Side-chain swaps in an antibody against collagen XVI

The surface covered by this antibody Fv, on the human collagen alpha-1(XVI) chain (COL16A1), consisted mainly of beta strands bordered by loops. The strands mixed aromatic and charged side chains, and the loops were largely polar.

Target sequence: GFNLIHRLSLMKTSAIKKIRNPKGPLILRLGAAPVTQPTRRVFPRGLPEEFALVLTLLLKKHTHQKTWYLFQVTDANGYPQISLEVNSQERSLELRAQGQDGDFVSCIFPVPQLFDLRWHKLMLSVAGRVASVHVDCSSASSQPLGPRRPMRPVGHVFLGLDAEQGKPVSFDLQQVHIYCDP

Starting Fv: VH: QVQLVESGGGLVKPGGSLRLSCAASGFTFSNYWMHWIRQAPGKGLEWVSYIYNRGDYTYYADSVKGRFTISRDNAKSSLYLQMNSLRAEDTAVYYCARTWNPGRYPFDYWGQGTLVTVSS VL: DIQMTQSPSSLSASVGDRVTITCQASQDISNYLNWYQQKPGKAPKLLIYAASNLQTGVPSRFSGSGSGTDFTFTISGLQPEDIATYYCQQYMYRPYTFGGGTKVEIK

Predicted structure:
Amino acid sequence: GFNLIHRLSLMKTSAIKKIRNPKGPLILRLGAAPVTQPTRRVFPRGLPEEFALVLTLLLKKHTHQKTWYLFQVTDANGYPQISLEVNSQERSLELRAQGQDGDFVSCIFPVPQLFDLRWHKLMLSVAGRVASVHVDCSSASSQPLGPRRPMRPVGHVFLGLDAEQGKPVSFDLQQVHIYCDP
Amino acid sequence: QVQLVESGGGLVKPGGSLRLSCAASGFTFSNYWMHWIRQAPGKGLEWVSYIYNRGDYTYYADSVKGRFTISRDNAKSSLYLQMNSLRAEDTAVYYCARTWNPGRYPFDYWGQGTLVTVSS
Amino acid sequence: DIQMTQSPSSLSASVGDRVTITCQASQDISNYLNWYQQKPGKAPKLLIYAASNLQTGVPSRFSGSGSGTDFTFTISGLQPEDIATYYCQQYMYRPYTFGGGTKVEIK
Repeated sequence: GFNLIHRLSLMKTSAIKKIRNPKGPLILRLGAAPVTQPTRRVFPRGLPEEFALVLTLLLKKHTHQKTWYLFQVTDANGYPQISLEVNSQERSLELRAQGQDGDFVSCIFPVPQLFDLRWHKLMLSVAGRVASVHVDCSSASSQPLGPRRPMRPVGHVFLGLDAEQGKPVSFDLQQVHIYCDP
Repeated sequence: QVQLVESGGGLVKPGGSLRLSCAASGFTFSNYWMHWIRQAPGKGLEWVSYIYNRGDYTYYADSVKGRFTISRDNAKSSLYLQMNSLRAEDTAVYYCARTWNPGRYPFDYWGQGTLVTVSS
Repeated sequence: DIQMTQSPSSLSASVGDRVTITCQASQDISNYLNWYQQKPGKAPKLLIYAASNLQTGVPSRFSGSGSGTDFTFTISGLQPEDIATYYCQQYMYRPYTFGGGTKVEIK
């Protein structure tokens, strides 16, 4: 799998506070600086049609006010190729991706458990024409997803980006991985 | 092809109300934030309001806040603007437009506009 | 609110001329600036986004540059079909605001 902590250079970004955790993985406190890298450095061949995105994260009270991108890949002109968006008022995730027909395909996952100010493991799986979300030990929530354009290795990858104003979003992170053969 | 078609404009007296509609086709309406932008006759463009693709985030220019209400019906691919307590300075062509989201992306498609005239 | 000051308010030029329009923001907006073309009786059409990126299908004679507060829009060889009013627009801060427009005419 791809360790995005490494590929997004999170350990080398001085504005990101690193918090020692003697009983678990290091905690990365995001929000003070943009988390972005060229897509070619993160995904040199793009994402395959089937993949899993796994995060261990803590949403803070500041994230409860706006809609924001937990994960987004853009093209060279900054237009989105794929995004996983948090809607804090609905307490849901929306996956949107460029479709084969030139418009976007999407699906929505209720995730109220993420908003309790505790650590959670979030897994998004995309396989064929189905996307699934799993939080901790809960049953996966699955939704149909229309046919997608392959993600091209252009543009930039973002982690934690405010959808209304384009600013970094505060949250804590212990893990972010992509698995290309789930 | 992407199309946005506004309707509901007309002549209204000051203090009156009017409801504008924008019918969308040729794209998945529920993927886009929607906006109203207006242009007074012979004048420039003024942004009025936006609404989130699922409807639960909105924002208004100060000049219309409290008087105008933006809404959408994704099942009908339609955007609305309820305009109350209309004033002469609200006279304009009203355009609907789409963005992927307002803070990072342009208005890549606009409707043809509908004229609202507020006059005694 | 961010004030966008656009210059000139109008200009007249010959076919083939290089035309330059400027736009100044009242505070730093990074590269969050768009340029639109509006022909009489029509809706605006996006030409350039993020200060310098050409929208798909827009001729290469159109270009944009700048960052921060000072932005420039250029038509490198004016054509008869370029008669229009051109607007800049910032999108970094709500409310989103437009310049006053530049009317471009052919001599």

All structures and binding outcomes here were computed, and none was tested by experiment. Antibody residues are marked HC (heavy chain) or LC (light chain), unmarked residues belong to the target, and numbering is sequential along each chain. Each variant was built on the template, meaning the best design up to that point.

Introduced into the starting template, HC Asn53Lys and HC Trp100Phe produced no net change in predicted binding. The lysine formed salt bridges with Glu85 and Glu94 where the asparagine had hardly reached the target, but it also came close to the positive Arg96. The phenylalanine kept the tryptophan's packing against Pro80, Arg96 and Phe104 while losing its hydrogen bond to Tyr69. Gains and costs may have cancelled, and neither swap was kept.

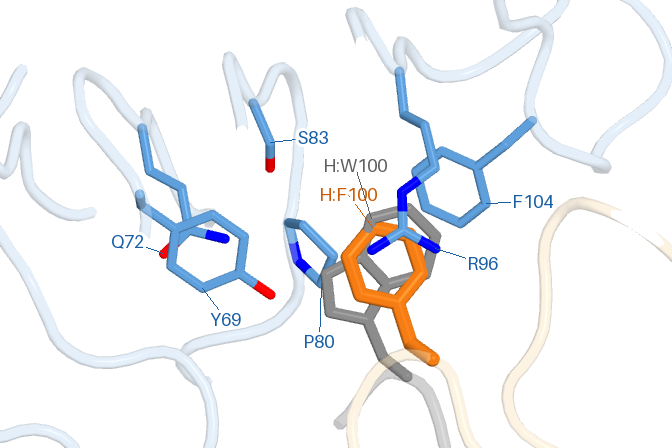
HC Trp100Phe near Tyr69, Pro80, Arg96 and Phe104, with the old side chain gray, the new one orange and target residues blue. The close-ups each come from a single predicted structure, whose polar contacts are dashed; the description keeps to bonds found in a majority of the models.

With HC Phe27Tyr and HC Tyr57Asp, predicted binding probably weakened. Either ring at HC position 27 only grazed Asp103. HC Tyr57, however, had rested against Lys66, Thr67 and Gln89 and hydrogen-bonded to Asn87 and the backbone of Ser88 and Gln89. The aspartate engaged only Lys66, and that salt bridge seemingly could not replace a broad ring. The template stayed.

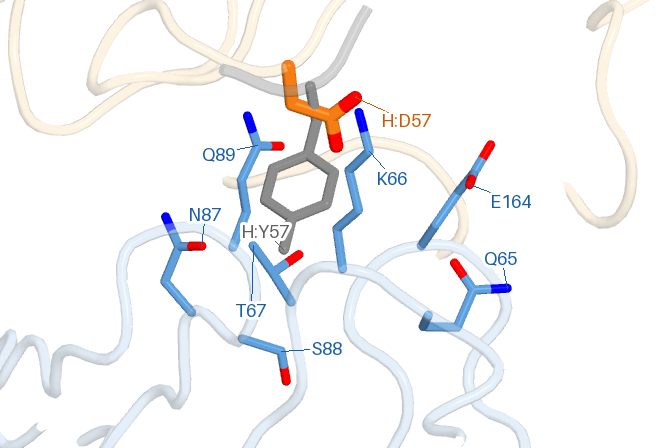
HC Tyr57Asp beside Lys66, Thr67, Asn87 and Gln89.

HC Trp100Tyr with HC Asn101Ser amounted to a large predicted improvement. The tyrosine preserved the packing against Pro80, Arg96 and Phe104, leaned on Tyr69 instead of hydrogen-bonding to it, and gained a hydrogen bond to Ser83. The serine kept the asparagine's bonds to Tyr69 and the Ala163 backbone, with less packing. A slimmer, hydroxyl-bearing ring beside a smaller neighbor may have fitted better, though neither swap was tested alone. This variant became the template.

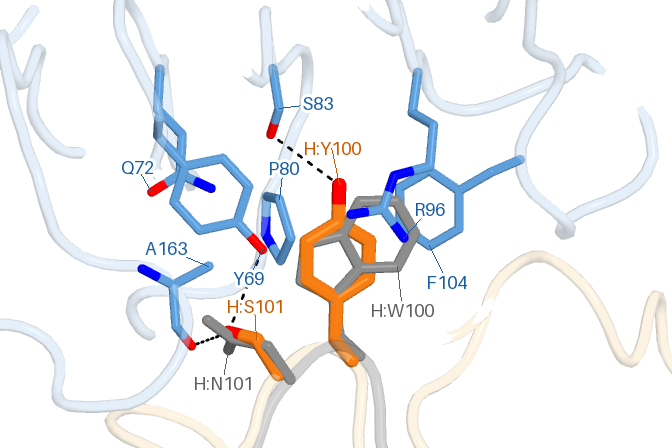
HC Trp100Tyr and HC Asn101Ser among Tyr69, Pro80, Ser83, Arg96, Phe104 and Ala163.

The next variant carried HC Trp33His and LC Met92Ser, and the computed verdict was neutral. The histidine gave up the tryptophan's packing against Thr67 and Glu164, while LC position 92 remained at the fringe of the interface. New contacts from HC Arg104 to Ala163, Glu164 and Gln165 may have compensated. Both swaps were set aside.

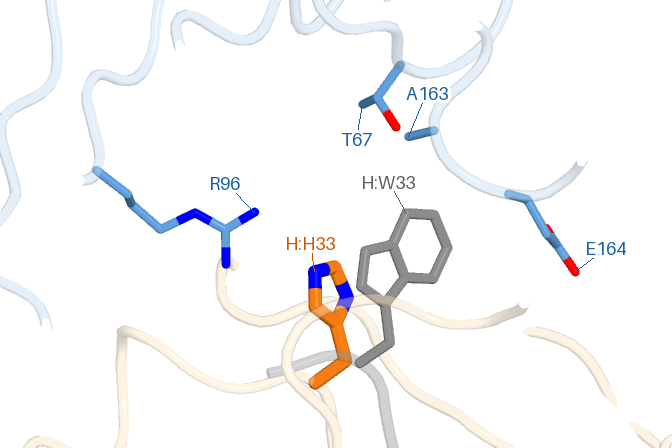
HC Trp33His with Thr67, Arg96, Ala163 and Glu164.

Placed in the template, LC Tyr32Val and LC Met92Asn left modelled binding about the same. The tyrosine had only brushed Gly166, and the valine made no lasting contact. The asparagine, like the methionine, just skimmed Gln165. Little was given up or added at these positions, and the template stood.

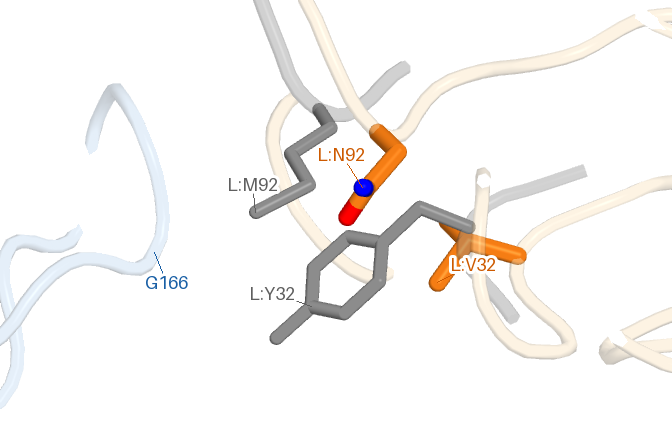
LC Met92Asn and LC Tyr32Val shown with Gly166.

With HC Tyr105Asn and LC Tyr49Ser, predicted binding held steady. The asparagine retained the hydrogen bond to the Gly78 backbone and lay against Tyr79 instead of Pro80, suggesting that this loop could be held without a ring. The serine lost the contact that LC Tyr49 had made with Asn77. Neither swap was carried forward.

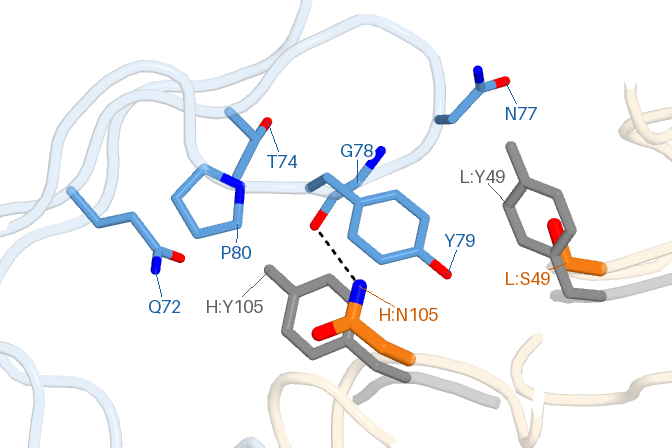
HC Tyr105Asn and LC Tyr49Ser near Asn77, Gly78, Tyr79 and Pro80.

LC Met92Asp with LC Tyr93Asn came out as a slight predicted improvement. The aspartate formed a salt bridge with Lys167, which the methionine had scarcely reached, while the asparagine relinquished the tyrosine's packing against that lysine. Earlier pairs with uncharged serine or asparagine at LC position 92 had brought no gain, so the charge was a plausible, though unisolated, cause. Both swaps entered the template.

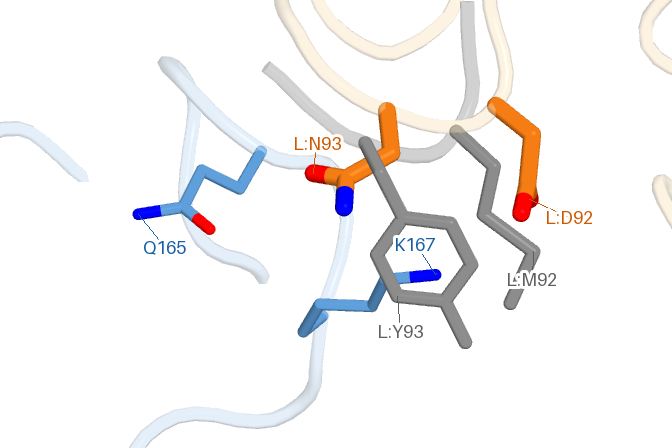
LC Met92Asp and LC Tyr93Asn beside Gln165 and Lys167.

For HC Arg104His, the verdict was neutral for predicted binding. The arginine had hydrogen-bonded to Gln72 and stretched across Phe158, Leu161 and Gly166. The shorter histidine kept only Gly166 but added a bond to its backbone. That bond, with a new one between the backbones of HC Gly103 and Ala163, may have offset the lost reach. The template retained arginine.

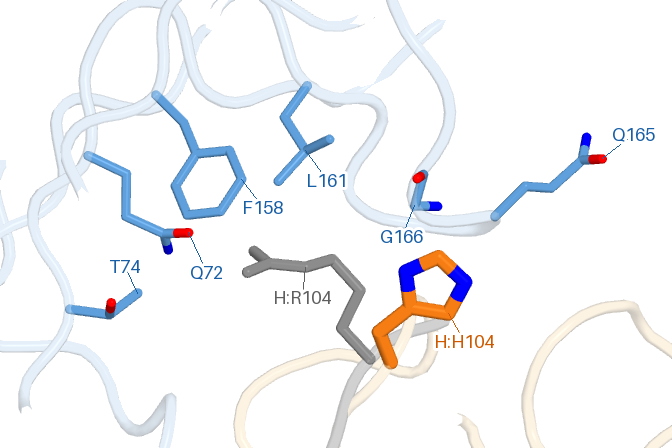
HC Arg104His with Gln72, Phe158, Leu161 and Gly166.

Introduced into the template, HC Arg104Glu produced a large loss in predicted binding. The complex could not be modelled reliably, so there were no new contacts to compare with the arginine's. Because histidine had been tolerated, losing the positive charge was an unlikely explanation on its own. More plausibly, a carboxylate was unwelcome near the hydrophobic Phe158 and Leu161 and the acidic Glu164.

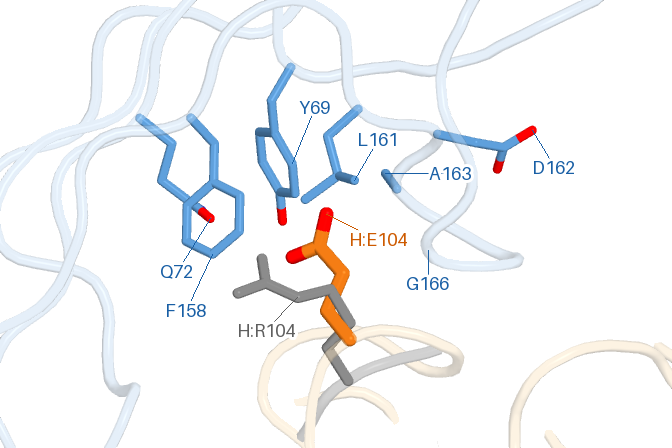
HC Arg104Glu with Gln72, Phe158, Leu161, Asp162 and Gly166.

With HC Asp56Lys, computed binding was essentially unchanged. The aspartate had hydrogen-bonded to Asn87 and, through its backbone, to Gln89, but it sat near the similarly charged Glu90. The lysine shed both the repulsion and those bonds, keeping only the packing against Gln89. This apparently even trade was not adopted.

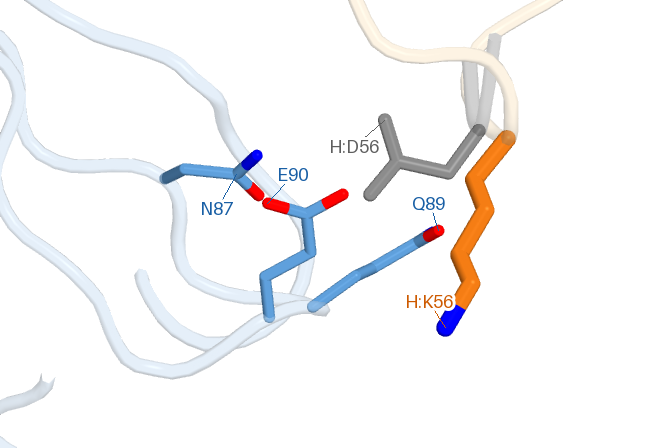
HC Asp56Lys near Asn87, Gln89 and Glu90.

HC Asp56Ser registered as a slight predicted improvement. The serine likewise kept only the packing against Gln89, and HC Tyr52 gained a hydrogen bond to Asn87, as it had in the lysine variant. Relief from Glu90 therefore could not be the whole explanation. The serine's small size may have helped, but its contacts did not distinguish it from lysine. The swap joined the template.

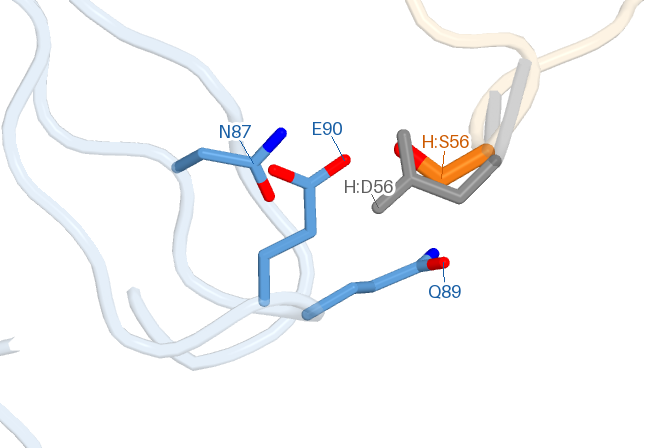
HC Asp56Ser near Asn87, Gln89 and Glu90.

The variant carrying HC Tyr57Gln was judged neutral for predicted binding. The tyrosine had spanned Gln65, Lys66, Thr67 and Gln89, with two bonds to the target's backbone. The glutamine still rested on Gln89 and hydrogen-bonded to Thr67 and Asn87. Unlike the earlier aspartate, it bridged both stretches of the target, which may have mattered more than the ring itself. The template kept tyrosine.

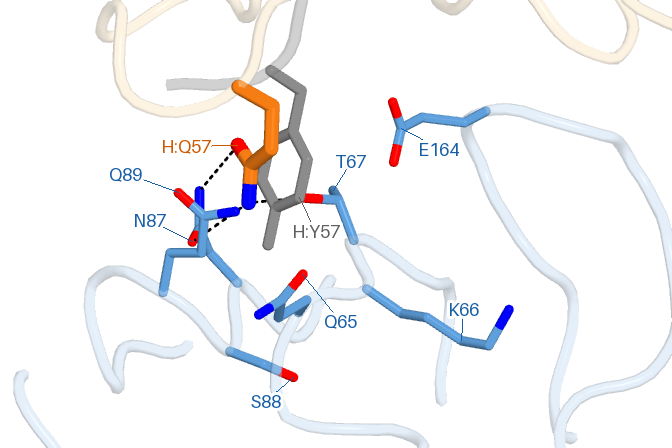
HC Tyr57Gln among Gln65, Lys66, Thr67, Asn87 and Gln89.

Made alone in the template, HC Trp33His produced no net change in modelled binding. Packing against Thr67, Ala163 and Glu164 gave way to a glancing contact with Arg96, while HC Asn31 picked up contacts with Phe104 and Ser106. The tryptophan again seemed replaceable, but it stayed in the template.

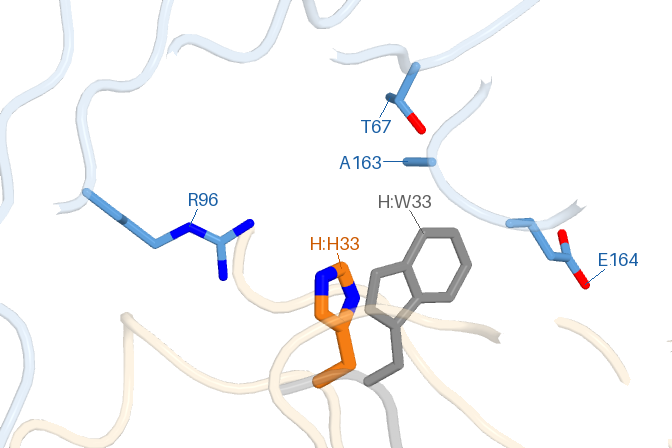
HC Trp33His beside Thr67, Arg96, Ala163 and Glu164.

With HC Tyr52His and HC Tyr105Gln, predicted binding improved. The histidine kept the hydrogen bonds to Glu85 and Asn87 without the tyrosine's packing, and the glutamine held the Gly78 backbone and Pro80 while releasing Tyr79. Nearby, HC Asn53 gained a bond to Glu94, and HC Tyr57 added contacts with the Gln65 backbone and Glu164. Smaller polar side chains may have let their neighbors settle, although some other contacts were lost and neither swap could be credited separately. Both were kept.

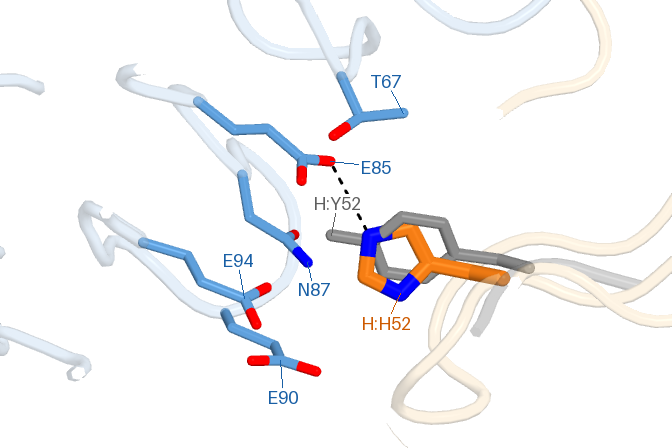
HC Tyr52His with Thr67, Glu85, Asn87 and Glu94.

That variant was the best overall and was predicted to bind far better than the start. It combined HC Tyr52His, HC Asp56Ser, HC Trp100Tyr, HC Asn101Ser, HC Tyr105Gln, LC Met92Asp and LC Tyr93Asn.

Final Fv: VH: QVQLVESGGGLVKPGGSLRLSCAASGFTFSNYWMHWIRQAPGKGLEWVSYIHNRGSYTYYADSVKGRFTISRDNAKSSLYLQMNSLRAEDTAVYYCARTYSPGRQPFDYWGQGTLVTVSS VL: DIQMTQSPSSLSASVGDRVTITCQASQDISNYLNWYQQKPGKAPKLLIYAASNLQTGVPSRFSGSGSGTDFTFTISGLQPEDIATYYCQQYDNRPYTFGGGTKVEIK

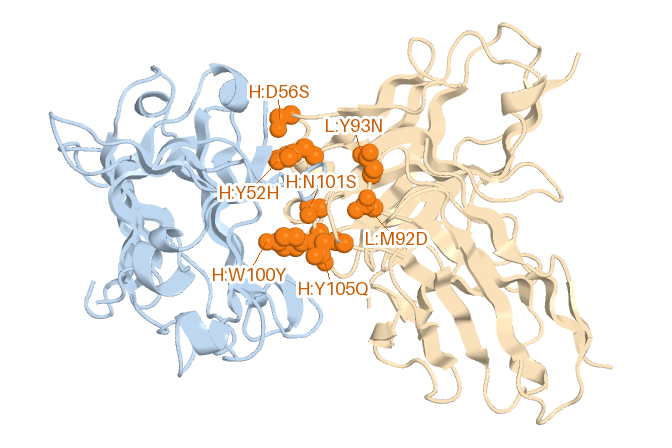
The whole final complex, with the target pale blue, the antibody pale orange and side chains that differ from the start as orange spheres.

Against this target, the predictions favored an interface carried mainly by the heavy chain. The largest gain came in its third hypervariable loop, from pairing a hydroxyl-bearing ring at HC position 100, set among Tyr69, Pro80, Ser83, Arg96 and Phe104, with a small polar residue at HC position 101. Compact hydrogen-bonding side chains were favored together at HC positions 52 and 105, as was a small neutral one at HC position 56. HC position 57 appeared to need enough reach to engage both Thr67 and Gln89.

Complementary charges completed the modelled interface: LC Asp92 paired with Lys167 when introduced, while HC Arg54 met Glu90 and Glu94 and LC Arg94 met Glu164, though those two arginines were never varied. HC position 33 tolerated a smaller ring, and HC position 104 accepted arginine or histidine. The predictions argued strongly against glutamate at HC position 104 and, more tentatively, against aspartate at HC position 57.